Biochemist: The target is a thioredoxin family protein from Sulfobacillus harzensis: MPENFLAMPDVVLDFWAPWCRPCRALAPIVERWEQDGLVPVIRINVDQNPEAAGQFGVQGLPTLIHLRQGQEVGRATGQRPEPELKRALNLS

The starting design is a 92-residue minibinder: GDFGFVRVLDALASLIRQGIEELREEKSPEDRREIRRSILRLLRAAFRFARVYEQRLEDDDGDDDDERREIAARFRRLFEELYREVVRAADR

Folding the sequences together gives this model.
Amino acid sequence: MPENFLAMPDVVLDFWAPWCRPCRALAPIVERWEQDGLVPVIRINVDQNPEAAGQFGVQGLPTLIHLRQGQEVGRATGQRPEPELKRALNLS
Amino acid sequence: GDFGFVRVLDALASLIRQGIEELREEKSPEDRREIRRSILRLLRAAFRFARVYEQRLEDDDGDDDDERREIAARFRRLFEELYREVVRAADR
């Protein structure tokens, strides 16, 4: 599922894998953000997109990366409470 | 640039290590097979990126070619070691 991230004014990339148990805990939080319209989310399965994970320097899962106008403005790696995720991602 | 390839190779190594840890902890045979497949997919990408890095070195005639070749060789050896670790972990 390749998408043109540079064309999106605001997006969170959600890097995950089926084998990643902490990714499962994060999924409901990220899904709620999308359902509530807080921020668009693109889910990137690293099994199927290892090049994307590498190019963004994803060194652990889950990793969330907030892009604005194609520029990284925040990232969070690992399972964290939602307020900490929002701070690391620079979500207002 | 060289930072781009090294960053990708480092990220893939880190993700493969995380996958191996998940494989060691997983008890479901079906889930273990899925984790193993995922790790092997990441390893194939890692070897492919290391080969691309080597090919770029062959196209550049510079004074630091020996250092770049040594970096590429270290990554290949690292991924070979990780492959053997996957085989050992899956052999249960």

Where do they meet?

Structural biologist: Binder helices 1 and 2 cover target Trp19, Asp47, the helix around Pro50, and the loop from Gly57 to Leu61. Every structure here is computed, and every verdict on binding comes from prediction rather than measurement.

Biochemist: What does aspartate 10 to leucine do to the strength of the complex?

Structural biologist: Nothing notable is predicted. Either side chain on helix 1 only grazes target Gln59, so leucine probably has little to bury against.

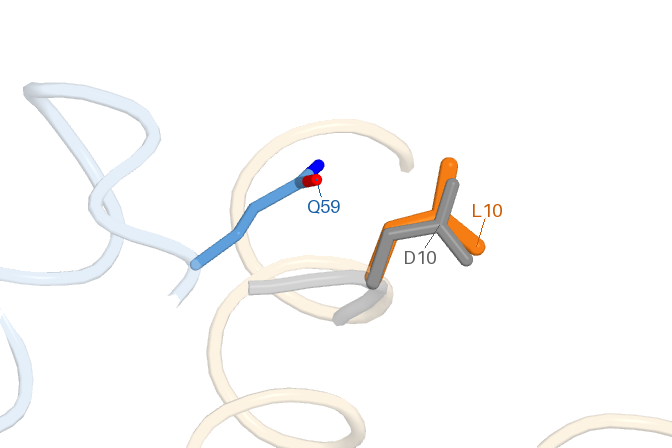
Aspartate 10 to leucine beside target Gln59, with the old side chain gray, the new orange and the target blue. Throughout, dashed lines are the polar contacts of just the one model drawn; a bond that most other predictions lack is treated as absent in the text.

Biochemist: Is aspartate 10 to glutamate, with glutamine 18 to arginine, expected to enhance or reduce affinity?

Structural biologist: It is expected to reduce it. Binder Gln18 lies against target Trp19 and Leu61 and hydrogen-bonds to the Leu61 backbone. The longer, charged arginine may not fit there, but the mutant cannot be placed reliably, and neither substitution is isolated.

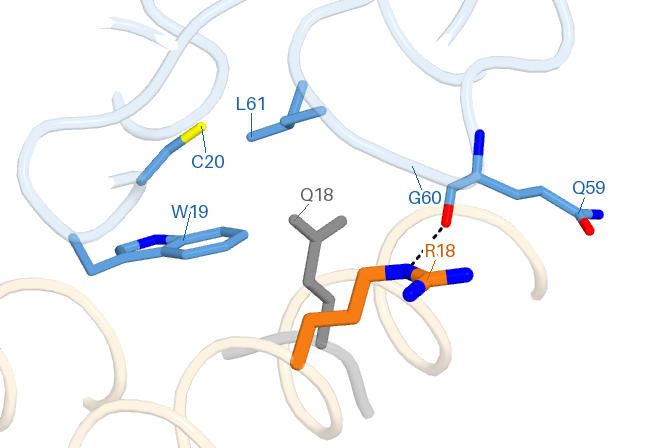
Glutamine 18 to arginine, with target Trp19, Cys20 and Gln59 to Leu61.

Biochemist: How does glutamate 34 to glutamine affect affinity?

Structural biologist: There is no discernible predicted effect. Charged or neutral, this helix 2 residue just brushes target Pro18.

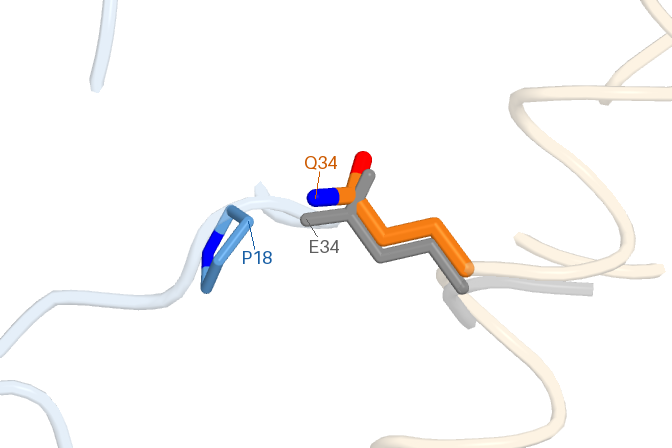
Glutamate 34 to glutamine, with target Pro18.

Biochemist: Do aspartate 10 to histidine, leucine 12 to tryptophan and isoleucine 35 to tyrosine give better affinity than the starting design has?

Structural biologist: No, predicted affinity is about equal. Binder Trp12 keeps the contact with target Pro50 and adds a hydrogen bond to its backbone, while binder Tyr35 reaches target Pro18 as well as Trp19. But binder His10 has no stable partner, and binder Arg7 lets go of target Phe56 and Gly57. Gains and losses may cancel.

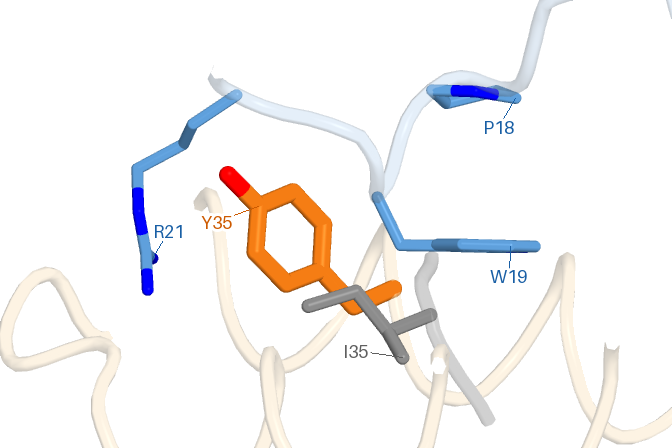
Isoleucine 35 to tyrosine, with target Pro18, Trp19 and Arg21.

Biochemist: What do glutamate 22 to leucine and arginine 41 to tyrosine do to the complex?

Structural biologist: They are predicted to weaken it greatly. Originally binder Glu22 rests on target Trp19, and binder Arg41 on target Asp47. Removing a positive charge beside that aspartate could be costly, but the mutant has no trustworthy docked model, and either substitution could be responsible.

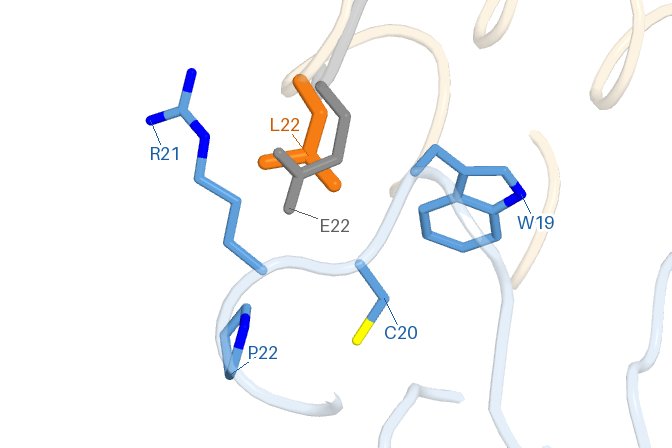
Glutamate 22 to leucine, with target Trp19 to Pro22.

Biochemist: Should valine 8 to threonine enhance or reduce affinity?

Structural biologist: It is expected to enhance it, and this mutant becomes the current lead. On helix 1, Val8 touches target Gly54 and Gln55, whereas Thr8 keeps only Gly54. A hydroxyl may suit that polar surface, though the contacts alone do not explain the gain.

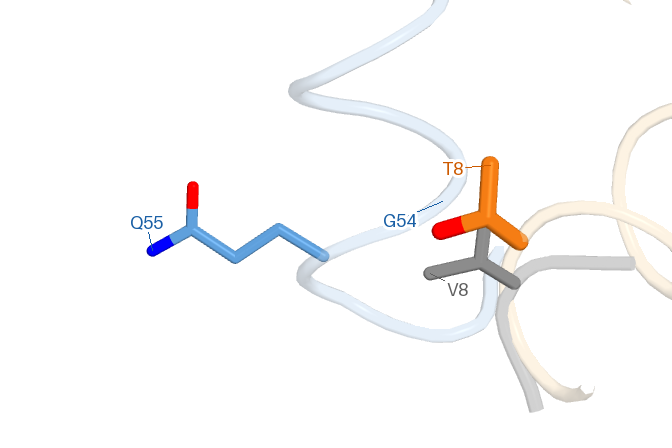
Valine 8 to threonine, with target Gly54 and Gln55.

Biochemist: On that lead, evaluate glycine 19 to leucine with glutamate 22 to glutamine.

Structural biologist: Predicted affinity falls sharply. In the lead, binder Gly19 skims target Trp19 and binder Glu22 leans on it. The mutant's placement is too uncertain to show what goes amiss.

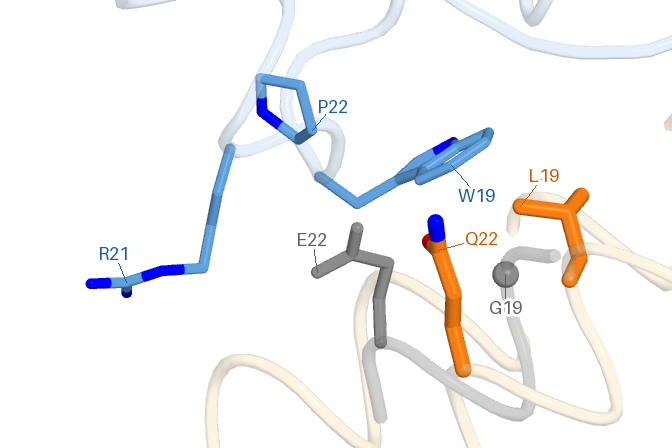
Glycine 19 to leucine and glutamate 22 to glutamine, with target Trp19, Arg21 and Pro22.

Biochemist: Does leucine 15 to phenylalanine give better affinity than the current lead has?

Structural biologist: No, it is computed to be about equal. Binder Leu15 sits against target Val46 and Gln59 to Leu61, and the larger ring also reaches Trp19, Ala53 and Val58. However, binder Arg7 and Thr8 change partners, and binder Glu26 loses its salt bridge to target Arg21, perhaps offsetting the fuller packing.

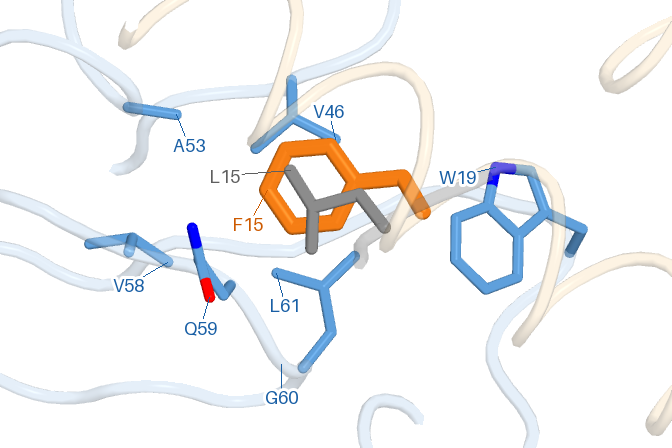
Leucine 15 to phenylalanine, with target Trp19, Val46, Ala53 and Val58 to Leu61.

Biochemist: What do phenylalanine 3 to glutamate and glutamate 22 to glutamine do to binding strength?

Structural biologist: Nothing notable, by prediction. Binder position 3 has no lasting target contact either way, and binder Gln22 meets target Trp19 just as glutamate does.

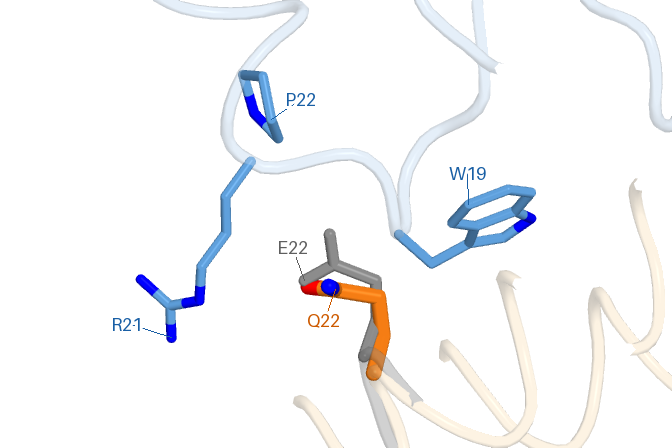
Glutamate 22 to glutamine, with target Trp19, Arg21 and Pro22.

Biochemist: Is glutamate 22 to glutamine alone enhancing or reducing?

Structural biologist: It is expected to be neither. Binder Gln22 stays on target Trp19 and also meets Arg21. By itself, then, it does not account for the sharp drop when paired with binder Leu19.

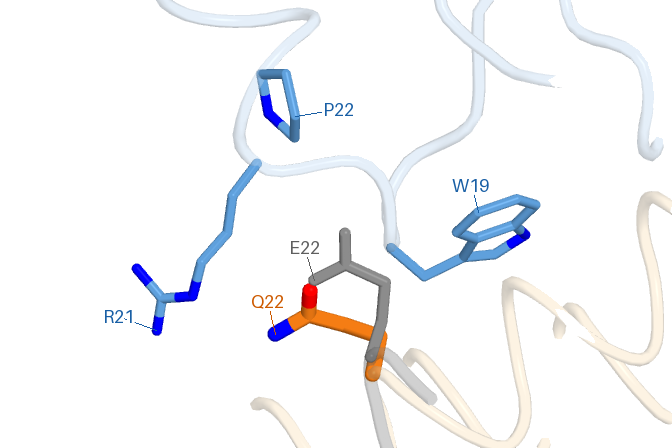
Glutamate 22 to glutamine, beside target Trp19, Arg21 and Pro22.

Biochemist: Evaluate aspartate 10 to glutamine, leucine 15 to phenylalanine and serine 38 to histidine together.

Structural biologist: Predicted affinity increases, and all three join Thr8 in the current lead. Binder Gln10 remains at the fringe of target Gln59, while binder Phe15 again extends to target Trp19, Ala53 and Val58. On helix 2, His38 trades serine's hydrogen bonds to target Trp19 and Asp47 for packing against Pro18 and Trp19. Since phenylalanine alone makes no difference, the two rings may cooperate around the tryptophan, but the gain belongs to the combination.

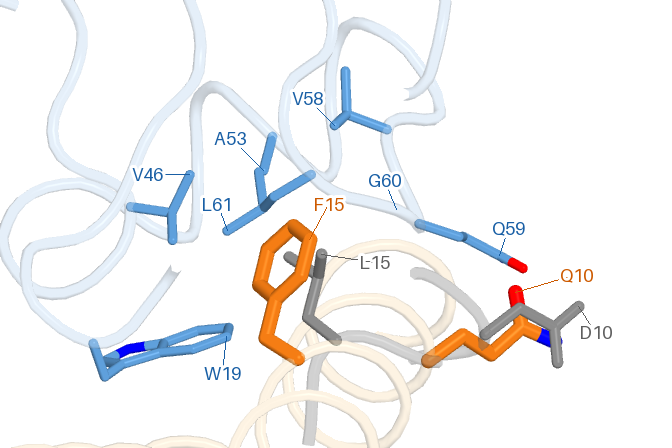
Leucine 15 to phenylalanine and aspartate 10 to glutamine, with target Trp19, Val46, Ala53 and Val58 to Leu61.

Biochemist: Do serine 14 to glycine and glycine 19 to leucine give better affinity than that lead has?

Structural biologist: Yes, predicted affinity is better, and both are carried forward. Binder Gly14 gives up most of serine's contact with target Gln59, while binder Leu19 settles onto target Trp19, which glycine hardly reaches. Binder Leu12, Gln18 and Glu22 lose packing against target Pro50, Trp19 and Arg21, respectively. Leucine is a natural partner for an indole ring, yet it also appears in a much poorer mutant, so its value probably depends on its neighbours.

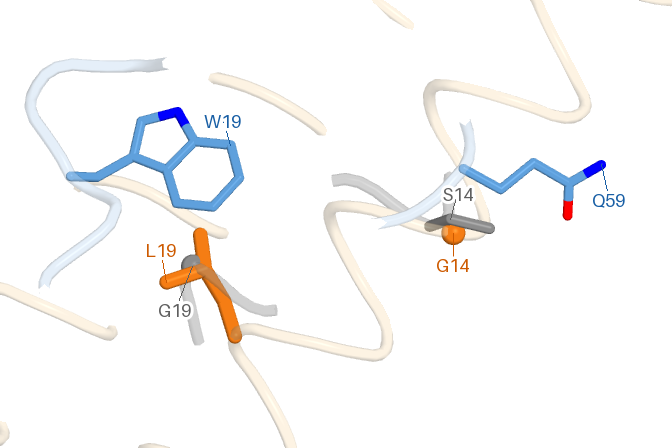
Serine 14 to glycine and glycine 19 to leucine, with target Trp19 and Gln59.

Biochemist: What does glutamate 22 to glutamine do to the strength of this complex?

Structural biologist: Nothing notable in the model. Either side chain now only skirts target Trp19 and Arg21, and binder Leu12 returns to target Pro50 without evident benefit.

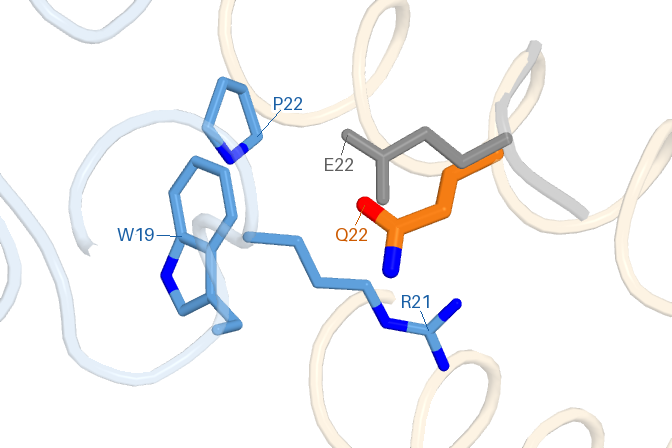
Glutamate 22 to glutamine, near target Trp19, Arg21 and Pro22.

Biochemist: Would glutamine 10 to alanine with glutamine 18 to valine enhance or reduce affinity?

Structural biologist: A large reduction is expected. Binder position 10 stays marginal to target Gln59. Binder Val18 only brushes target Trp19, Gln59 and Gly60, and its side chain cannot make glutamine's hydrogen bond to the Leu61 backbone. That loss is the likelier cause, though it is not isolated.

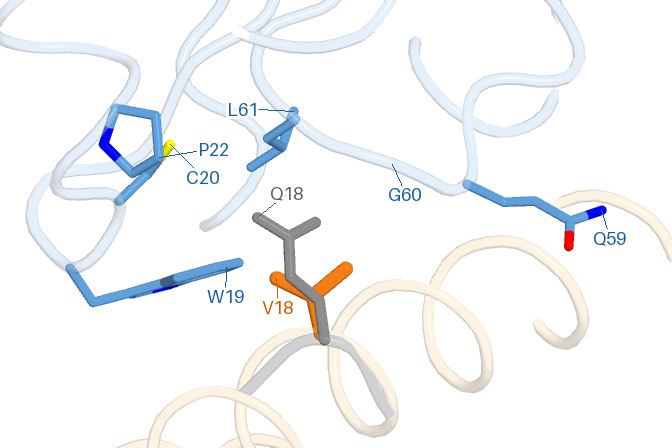
Glutamine 18 to valine, with target Trp19, Cys20, Pro22 and Gln59 to Leu61.

Biochemist: How is affinity affected by arginine 7 to glycine, glutamate 22 to glutamine and glutamate 67 to arginine?

Structural biologist: No discernible change is predicted. Binder Gly7 loses arginine's packing and hydrogen bond at the backbone of target Gly54, which suggests these are dispensable. Binder position 22 stays peripheral, and position 67, on helix 3, has no consistent contact before or after.

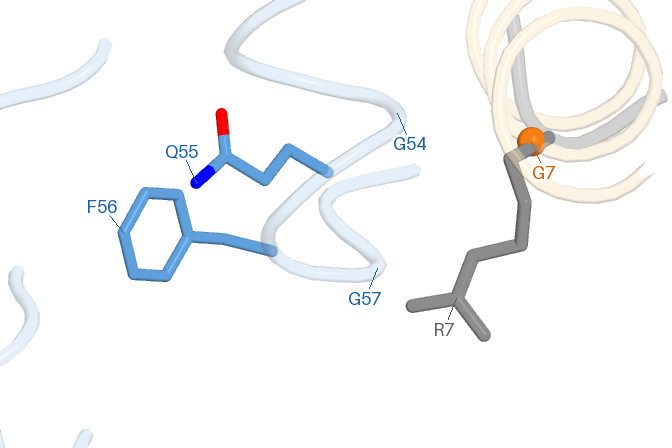
Arginine 7 to glycine, with target Gly54 to Gly57.

Biochemist: Do phenylalanine 3 to glutamate and glutamate 22 to glutamine improve on the current lead's affinity?

Structural biologist: No, modelled affinity is about equal. Binder position 3 still has no regular partner, and binder Gln22 keeps only a glancing touch on target Trp19.

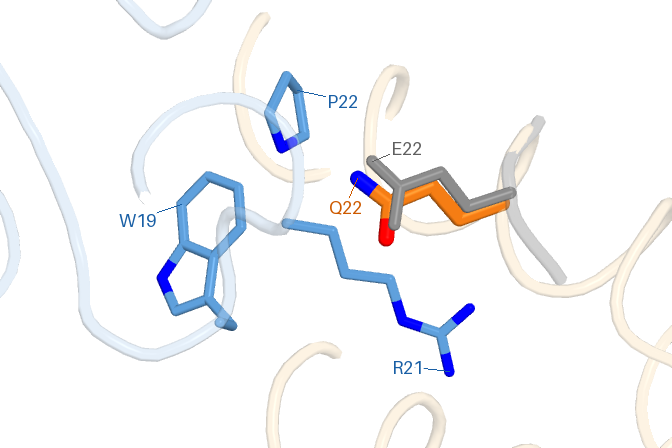
Glutamate 22 to glutamine, alongside target Trp19, Arg21 and Pro22.

Biochemist: Which design is best overall?

Structural biologist: The one carrying Thr8, Gln10, Gly14, Phe15, Leu19 and His38. Its interface is confidently modelled, and it is predicted to bind far better than the start: GDFGFVRTLQALAGFIRQLIEELREEKSPEDRREIRRHILRLLRAAFRFARVYEQRLEDDDGDDDDERREIAARFRRLFEELYREVVRAADR

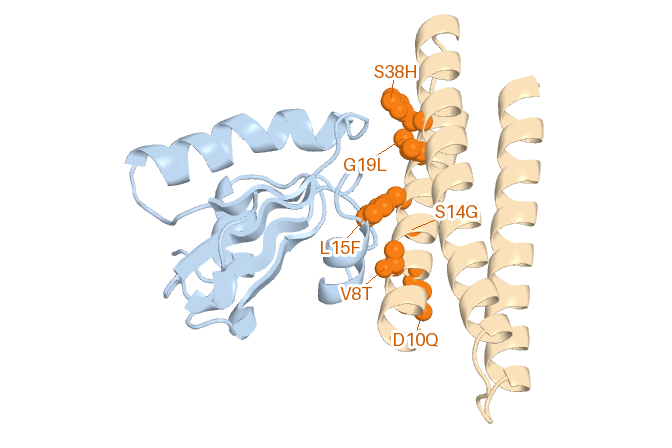
The whole final complex, with the target pale blue, the binder pale orange and side chains that differ from the start as orange spheres.

Biochemist: So what does this target want from a binder?

Structural biologist: The predictions favor enclosing target Trp19 with rings and nonpolar side chains, here binder Phe15, Leu19, His38 and Leu42, with Phe15 also reaching target Val46 and the Val58 to Leu61 loop. They favor glutamine at binder position 18, bonded to the target Leu61 backbone, and threonine over valine at binder position 8. Binder Glu26 and Arg41 supply complementary charges for target Arg21 and Asp47.

They argue against replacing binder Gln18 or Arg41, though that evidence comes from paired substitutions, and show little return from those tried at binder positions 3, 10, 22, 34 and 67. Added bulk around target Trp19 is favored only in certain combinations, so those positions are best judged together.